How do you grip a surface whose charges keep changing sign? At this site on a DUF2442 domain-containing protein from Eubacteriales, arginines and lysine mingle with glutamates, threonines and an occasional greasy side chain. A binder has to find partners for them without pressing like charges together.

The target: MPKITGLKPVEEYRIEIGFNNGNTIILDLKDKVQTTRFRELMDTNFFQQIKTDGNRIYWGEMTEISVTEIFELAQREIEDYF

The starting antibody Fv: VH: EVQLVESGGGLVQPGKSLKLSCEASGFKDPGSSLHWVRQAPGRGLESVAYISHTSSSKKYADAVKGRFTVSRDNAKNLLFLQMNILKSEDTAMYYCARLISRNDYWGQGTMVTVSS VL: DIQMTQSPSSLPASLGDRVTINCQASQDIGNDLNWYQQKPGKAPKLLIYYAGFLADGVPSRFSGSGSGRDSSFTISSLESEDIGSYYCQQDENVVFTFGPGTKLEIK

Computed backbone of the complex, before any changes:
Amino acid sequence: MPKITGLKPVEEYRIEIGFNNGNTIILDLKDKVQTTRFRELMDTNFFQQIKTDGNRIYWGEMTEISVTEIFELAQREIEDYF
Amino acid sequence: EVQLVESGGGLVQPGKSLKLSCEASGFKDPGSSLHWVRQAPGRGLESVAYISHTSSSKKYADAVKGRFTVSRDNAKNLLFLQMNILKSEDTAMYYCARLISRNDYWGQGTMVTVSS
Amino acid sequence: DIQMTQSPSSLPASLGDRVTINCQASQDIGNDLNWYQQKPGKAPKLLIYYAGFLADGVPSRFSGSGSGRDSSFTISSLESEDIGSYYCQQDENVVFTFGPGTKLEIK
Repeated sequence: MPKITGLKPVEEYRIEIGFNNGNTIILDLKDKVQTTRFRELMDTNFFQQIKTDGNRIYWGEMTEISVTEIFELAQREIEDYF
Repeated sequence: EVQLVESGGGLVQPGKSLKLSCEASGFKDPGSSLHWVRQAPGRGLESVAYISHTSSSKKYADAVKGRFTVSRDNAKNLLFLQMNILKSEDTAMYYCARLISRNDYWGQGTMVTVSS
Repeated sequence: DIQMTQSPSSLPASLGDRVTINCQASQDIGNDLNWYQQKPGKAPKLLIYYAGFLADGVPSRFSGSGSGRDSSFTISSLESEDIGSYYCQQDENVVFTFGPGTKLEIK
């Protein structure tokens, strides 16, 4: 499983996520910030405080997304458009 | 270690008011969003209210808009639900909940009975 | 508020059966749908989030699928501890609504 090596929160609710295999994913949470899990990310200051330990991204103690979930959420975003 | 404890329920006549409390303890994060959810006897679950951790965002179910007000006191780890103009259909067990996806926290509930 | 319906309302089943519960929303909710289990006298327990993701500690015999207005929840092989009521819940916004519930009974 790839490790996270870089994070860049960008405008709105997008996150550029770099991995040790050289790949980059842009995860867009705009359609999830209305849900219970991610609602607090609507606070832009809190959203900007994203962190990683290489195996997940997280905000504070309670909000996290594992590498596996990052790939699954990106795939579901594509499915929801089509 | 994490606990949510509701209180303030009871028997009340229609048109009257009641204030529920929920005490949160054992959380390491100073705050998160909190919800009130109710369940009428023998019936299903119904969302009532939401409050963000800073109280900057509050949302209500249509059935309670204009009658119920959610608030919180983070210094005391308390969540409140002020219920005005109570109706018989408000009779339910009221739960407070901290919903964080993958692992929710719920209180034991406090019973509110609205009867003439 | 978004209205949720469920079918069936009551479901008698035998141990080892494959059980499916269906849920429909009054409008498109994407995959912003959760499934809860509630045992008598207990608070609800989250099983499935975002239509198909397992919550922490939930056995793999539970699964969910769906998007838009229609979703389903499946227990691949019913066990005795699965007795209880099951609720779908839309999470399109933080004032979510639940389905009316499905009572699952072992016959």

Binder residues carry H: or L: for the heavy or light chain, numbered sequentially along each, and target residues have no prefix. The structures and binding effects here may be believable, but all are computed and none is measured. Each mutant is built on, and compared with, the best design so far, which we'll call the template.

Honestly, the H:S57E mutant looks like an improvement in predicted binding. In CDR-H2, the serine's hydrogen bond to R39 becomes a salt bridge, and L:N93 picks up a hydrogen bond to the same arginine. A carboxylate is a natural match for that positive charge, which probably explains the gain. This becomes the template.

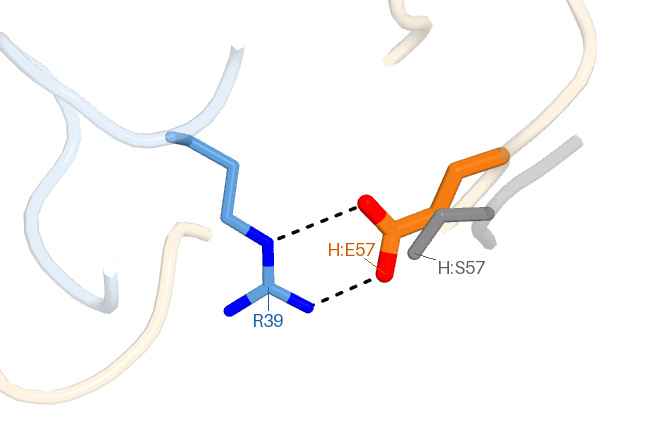
H:S57E beside target R39, with the old side chain in gray, the new one in orange and target residues in blue. In every panel, a dashed line is a polar contact in that particular model; the text follows the consensus of the predictions, so the two can differ.

The interaction between the target and the H:G31Y, H:H53D, H:L99Q variant is predicted to suffer badly. H:H53 in CDR-H2 hydrogen-bonds to E40 in the template, while the other two positions only graze M62 and T36. An aspartate facing E40 could be repelled, but the mutant can't be placed reliably, so that remains a guess.

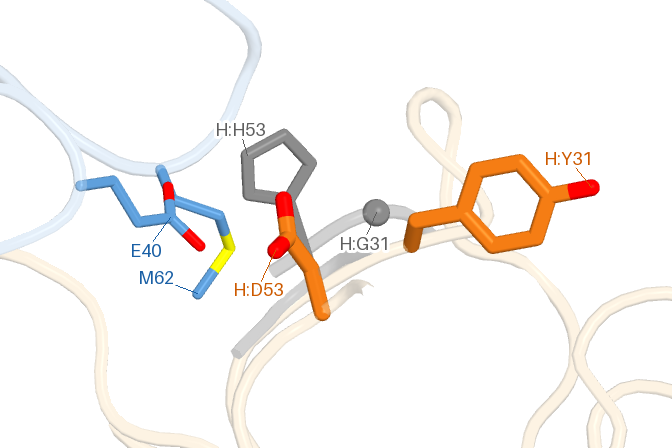
H:H53D and H:G31Y with target E40 and M62.

When you put L:Y49A, L:D91P and L:N93H into the binder, predicted affinity falls steeply. The original residues hydrogen-bond to E69, T36 and R39, respectively. Alanine and proline have no polar side chain to offer, though without a trustworthy model of the complex we can't single out a culprit.

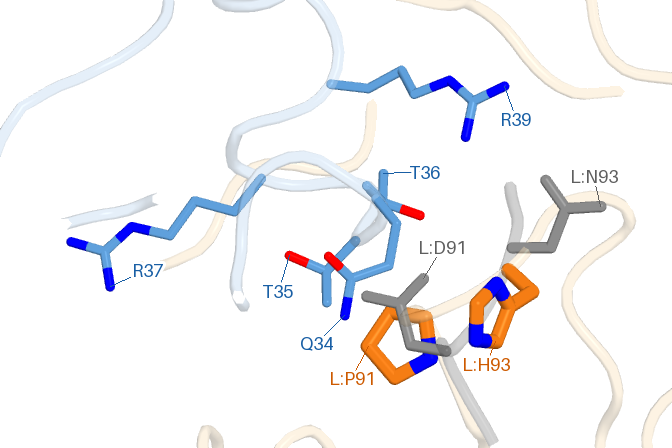
L:D91P and L:N93H, laid onto the earlier design's pose, with target T36, R37 and R39.

Next, H:K28R with H:S52N and H:E57W. Predicted verdict: loss. The new CDR-H1 arginine makes a salt bridge with E61, and position 52 still only brushes E40. Tryptophan rests against R39 but cannot pair with its charge, and the bond from L:N93 disappears. Giving up the acid at 57 plausibly outweighs the new bridge.

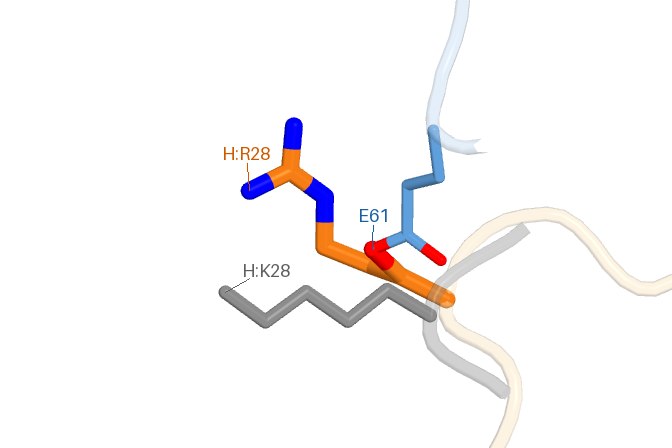
H:K28R with target E61.

Honestly, combining H:S33A, H:I100G and L:N31R looks like a step forward in the model. Alanine keeps the backbone hydrogen bond to E40 and nestles against it. In CDR-L1, arginine trades a hydrogen bond to K32 for a salt bridge with E72, despite the nearby R76.

Glycine gives up most of the isoleucine's contact with M62, but its CDR-H3 neighbors engage: H:S101 bonds to R37 and the M62 backbone, and H:R98 pairs with E61. Removing bulk may let the loop settle in, although two polar links to E69 are lost. All three swaps join the template and share the credit.

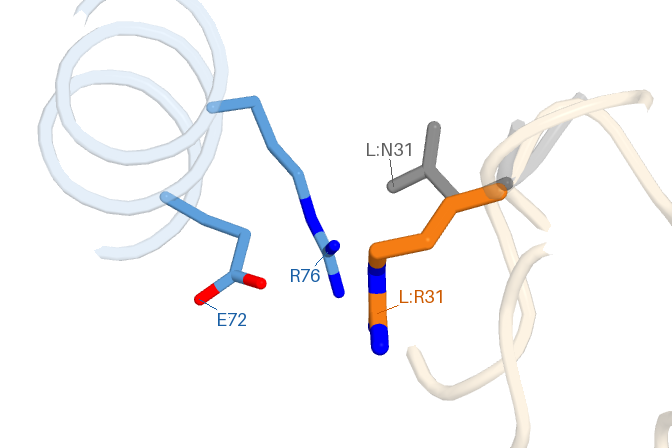
L:N31R with target E72 and R76, the old binder laid onto the new pose.

The interaction between the target and the H:S32G, L:G30D, L:D32E variant is essentially unaffected, by prediction. In CDR-L1, the new aspartate pairs with K32 and R76, while the glutamate keeps its predecessor's bridge to K32 and reaches T35. Position H:32 hardly meets E40 either way. Lost contacts at H:H53, L:R31 and L:D91 may cancel the additions, and the template stands.

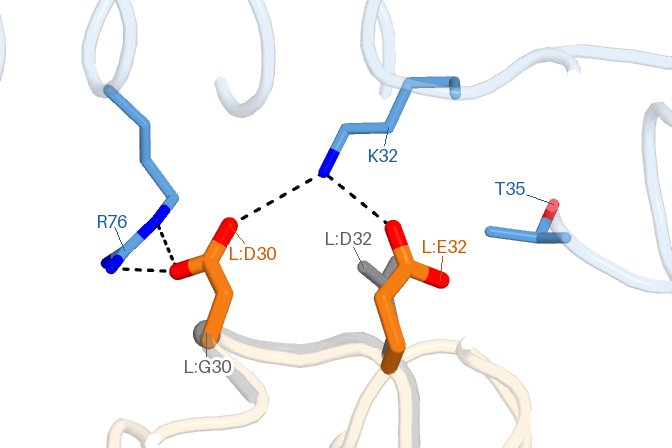
L:D32E and L:G30D with target K32, T35 and R76.

When you put H:R98Y into the binder, computed affinity falls. Tyrosine still lies against M62, but the salt bridge to E61 goes, as does the hold of H:S101 on R37. A flexible, positive side chain seems to suit this CDR-H3 position better than a neutral ring.

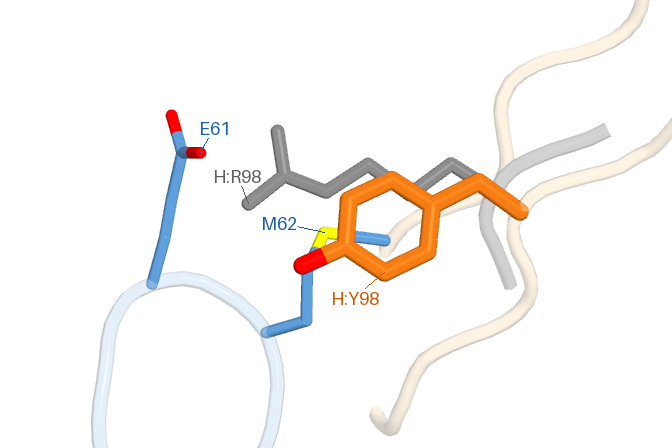
H:R98Y with target E61 and M62.

Now L:Y49K. Predicted verdict: loss. This framework tyrosine leans on R37, whereas lysine pairs with E64 instead. CDR-H3 contacts shuffle, with H:S101 letting go of R37 and losing its snug fit against E64. The new salt bridge apparently doesn't pay for that disturbance.

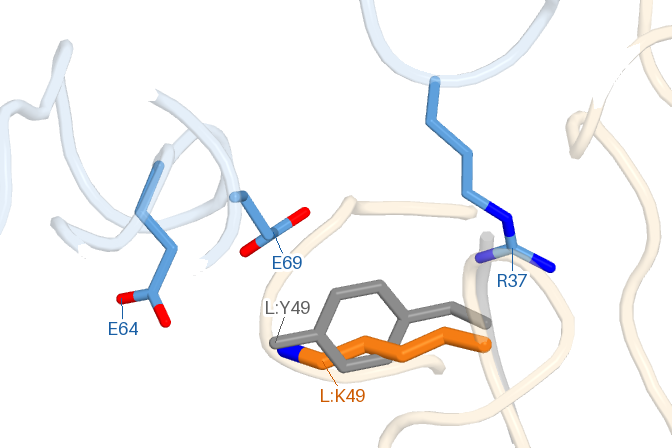
L:Y49K with target R37, E64 and E69.

Honestly, the H:G100E, L:D91W mutant looks like a big step backward, and it yields no dependable predicted complex. In the template, L:D91 in CDR-L3 hydrogen-bonds to T36 and to the target backbone there and at R37. Tryptophan could crowd that network, and glutamate adds bulk and charge beside M62. Either might be responsible.

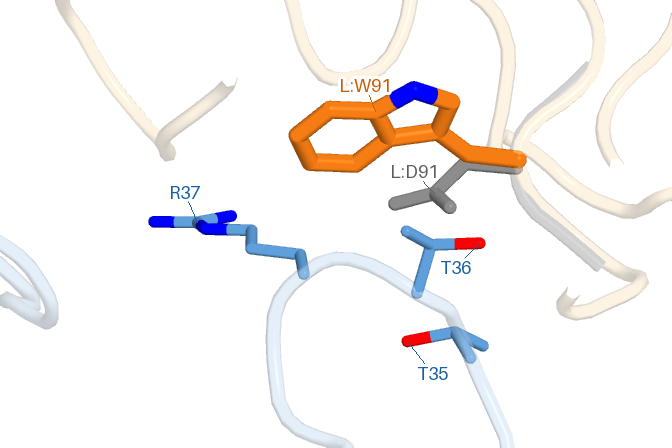
L:D91W with target T35, T36 and R37.

The interaction between the target and the H:R102S, L:N93E variant is predicted to benefit. The CDR-H3 arginine forms a salt bridge with E64 but also sits near the target's R56. Serine holds E64 with a hydrogen bond and avoids that likely repulsion. The glutamate in CDR-L3 preserves a backbone bond to T36, and L:D91 gains a backbone-to-backbone bond there. Both swaps enter the template.

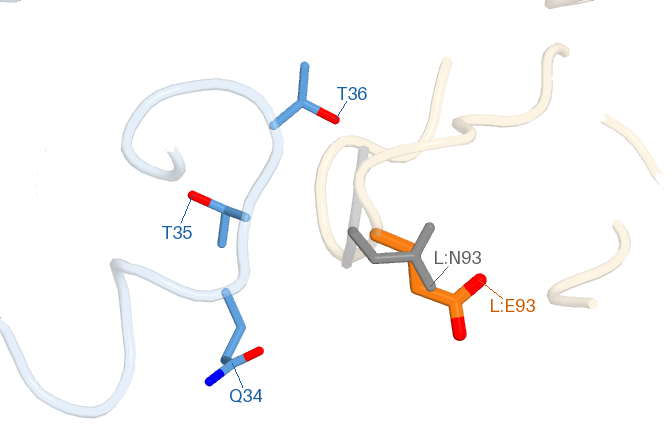
L:N93E with target Q34, T35 and T36.

When you put H:N103R, L:D32E and L:F53Y into the binder, predicted affinity rises. The CDR-H3 asparagine only skims M62, but arginine lies along it, bonds to the E61 backbone and pairs with E64. In CDR-L2, tyrosine keeps a ring against E69 and E72 and adds a hydrogen bond to E72. L:E32 again holds K32 and reaches T35. Having also appeared in a neutral mutant, it may matter least, though none is tested alone. All three are carried forward.

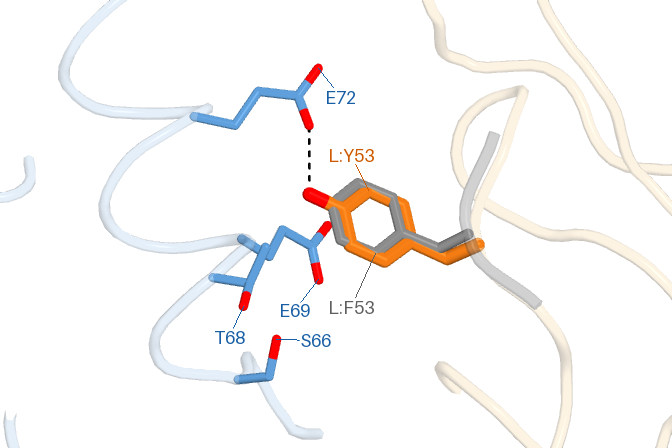
L:F53Y with target T68, E69 and E72.

On to H:R103F. Predicted verdict: loss. Phenylalanine keeps the contact with M62 but has nothing polar for E61 or E64, and H:S101 again releases R37. Covering the methionine seems to be only part of the job on this acidic stretch.

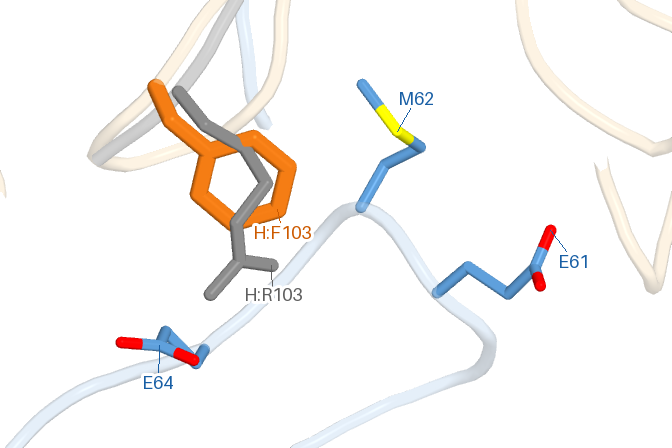
H:R103F with target E61, M62 and E64.

Honestly, the H:T54I, H:E57D, H:R98K mutant looks like a wash in the model. Isoleucine sits closer against D43, H:H53 shifts a hydrogen bond from E40 to D43, and aspartate keeps the bridge to R39. Lysine still touches M62 but misses E61, and H:R103 loses its polar links too. So those bonds aren't indispensable; perhaps the new contacts compensate, or keeping positive charge nearby is enough. The template stays.

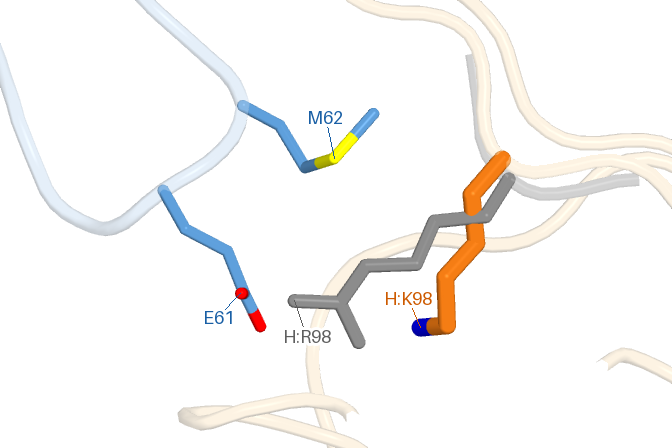
H:R98K with target E61 and M62.

The interaction between the target and the H:R98I, H:G100I, L:D91L variant is predicted to suffer severely. Both isoleucines touch M62, but the bridge to E61 is gone and H:S101 loses its bonds to the backbone of M62 and E64. Leucine keeps the backbone bond to T36 while dropping the side-chain one. Greasy contact appears a poor substitute for this polar network.

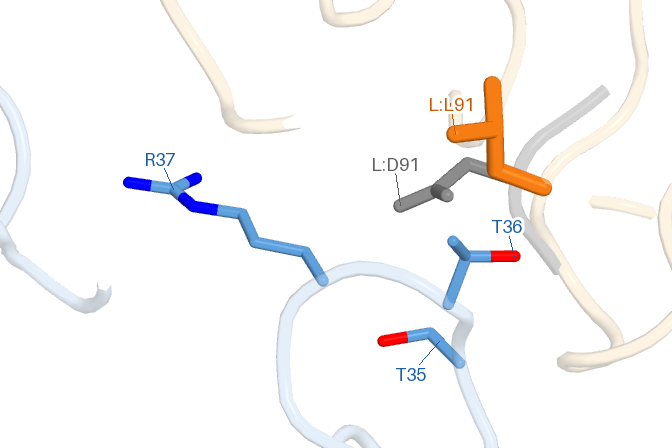
L:D91L with target T35, T36 and R37.

When you put H:R98E, H:G100N and L:Y53R into the binder, expected affinity drops sharply. No credible bound arrangement emerges, so we can only reason from the template. The swaps put an acid where arginine pairs with E61, add a side chain at the glycine near R37 and M62, and remove the ring that lies on E69 and E72.

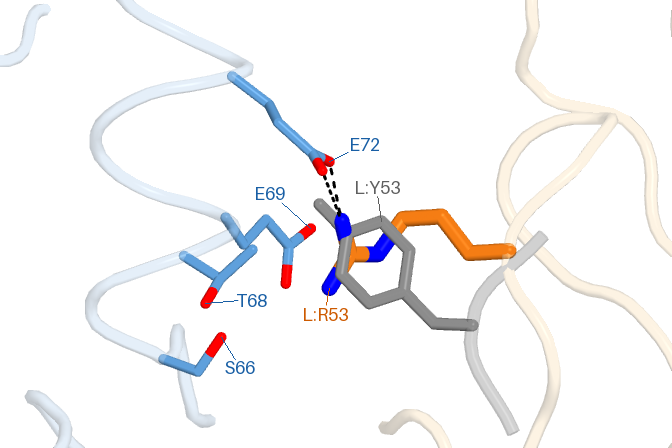
L:Y53R with target T68, E69 and E72.

Then H:A33K with H:Y105W. Predicted verdict: heavy loss. Lysine in CDR-H1 retains alanine's contacts with E40 and reaches T36, without forming a salt bridge. Tryptophan meets M62, as the CDR-H3 tyrosine does. The contacts don't explain a drop this large, though both swaps add bulk.

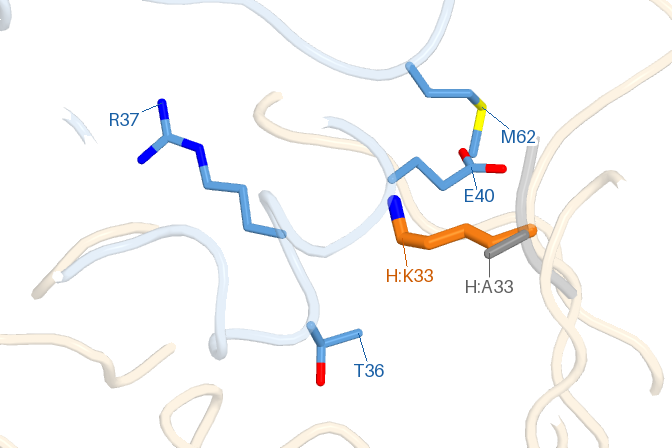
H:A33K with target T36, R37, E40 and M62.

Honestly, the H:S101G, H:S102L, L:D91S mutant looks like a major setback for predicted binding. Glycine gives up the hydrogen bonds to R37, M62 and E64, and leucine touches E64 without bonding to it. The serine at L:91 holds T36 only through backbone bonds. Stripping so many small polar contacts at once is the likely cost.

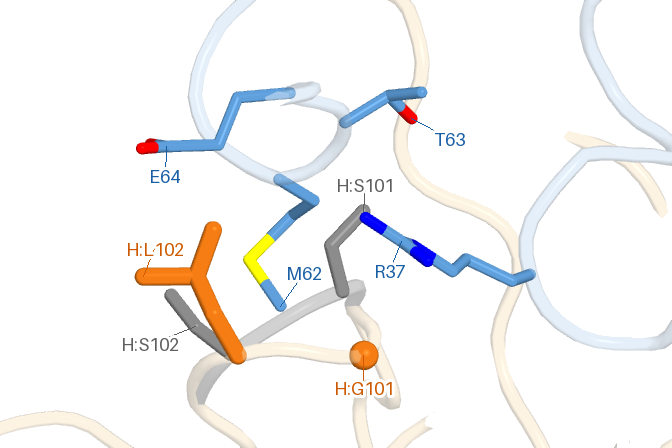
H:S101G and H:S102L with target R37, M62 and E64.

The interaction between the target and the H:G100L variant suffers greatly in the prediction. Leucine makes more contact than glycine, pressing against E61 and M62. Yet H:D29 loses its backbone bond to E61, H:R98 leaves M62, and H:S101 loses its backbone pairing with M62. This lone swap suggests that bulk here props the loop away from the target, which fits the poor showing of every mutant that replaces this glycine.

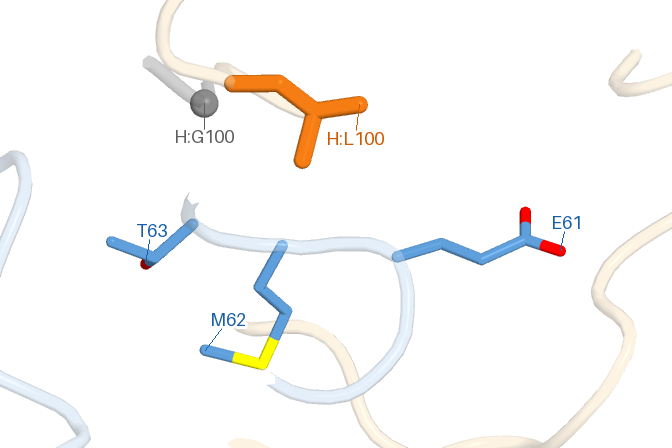
H:G100L with target E61, M62 and T63.

The best design overall is the template completed by H:N103R, L:D32E and L:F53Y, which also carries H:S33A, H:S57E, H:I100G, H:R102S, L:N31R and L:N93E. It is predicted to bind far better than the starting antibody, with a confidently modelled interface.

Its sequence: VH: EVQLVESGGGLVQPGKSLKLSCEASGFKDPGSALHWVRQAPGRGLESVAYISHTSSEKKYADAVKGRFTVSRDNAKNLLFLQMNILKSEDTAMYYCARLGSSRDYWGQGTMVTVSS VL: DIQMTQSPSSLPASLGDRVTINCQASQDIGRELNWYQQKPGKAPKLLIYYAGYLADGVPSRFSGSGSGRDSSFTISSLESEDIGSYYCQQDEEVVFTFGPGTKLEIK

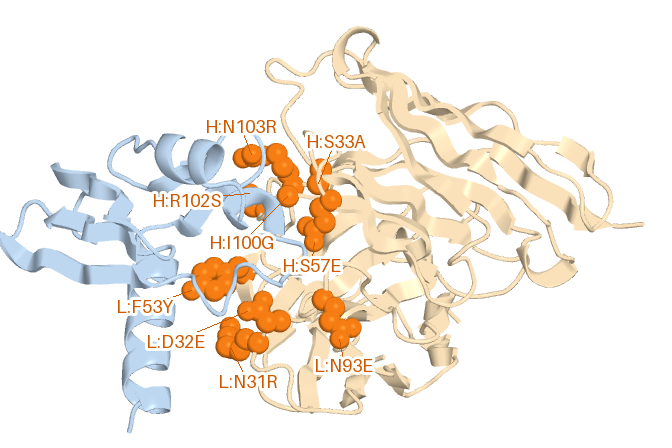
The whole final complex, with the target in pale blue, the binder in pale orange and side chains that differ from the start as orange spheres.

So what does this target want? Along E61, M62 and E64, the predictions favor a close-fitting CDR-H3: glycine at H:100, small hydrogen-bonding serines at H:101 and H:102, and long positive side chains at H:98 and H:103. They favor an acid at H:57 for R39 and something small at H:33 beside E40. On the light chain, they favor an acid at L:32 for K32, aspartate at L:91 for T36, arginine at L:31 and tyrosine at L:53 for E72, and tyrosine at L:49 against R37. Many of these preferences, including the one at L:91, rest on grouped swaps.

The predictions argue against bulk at H:100, aromatic rings in place of the arginines at H:98 and H:103, and trading polar contacts for greasy ones. Even a new salt bridge is a poor bargain if it disturbs the hydrogen bonds around H:S101.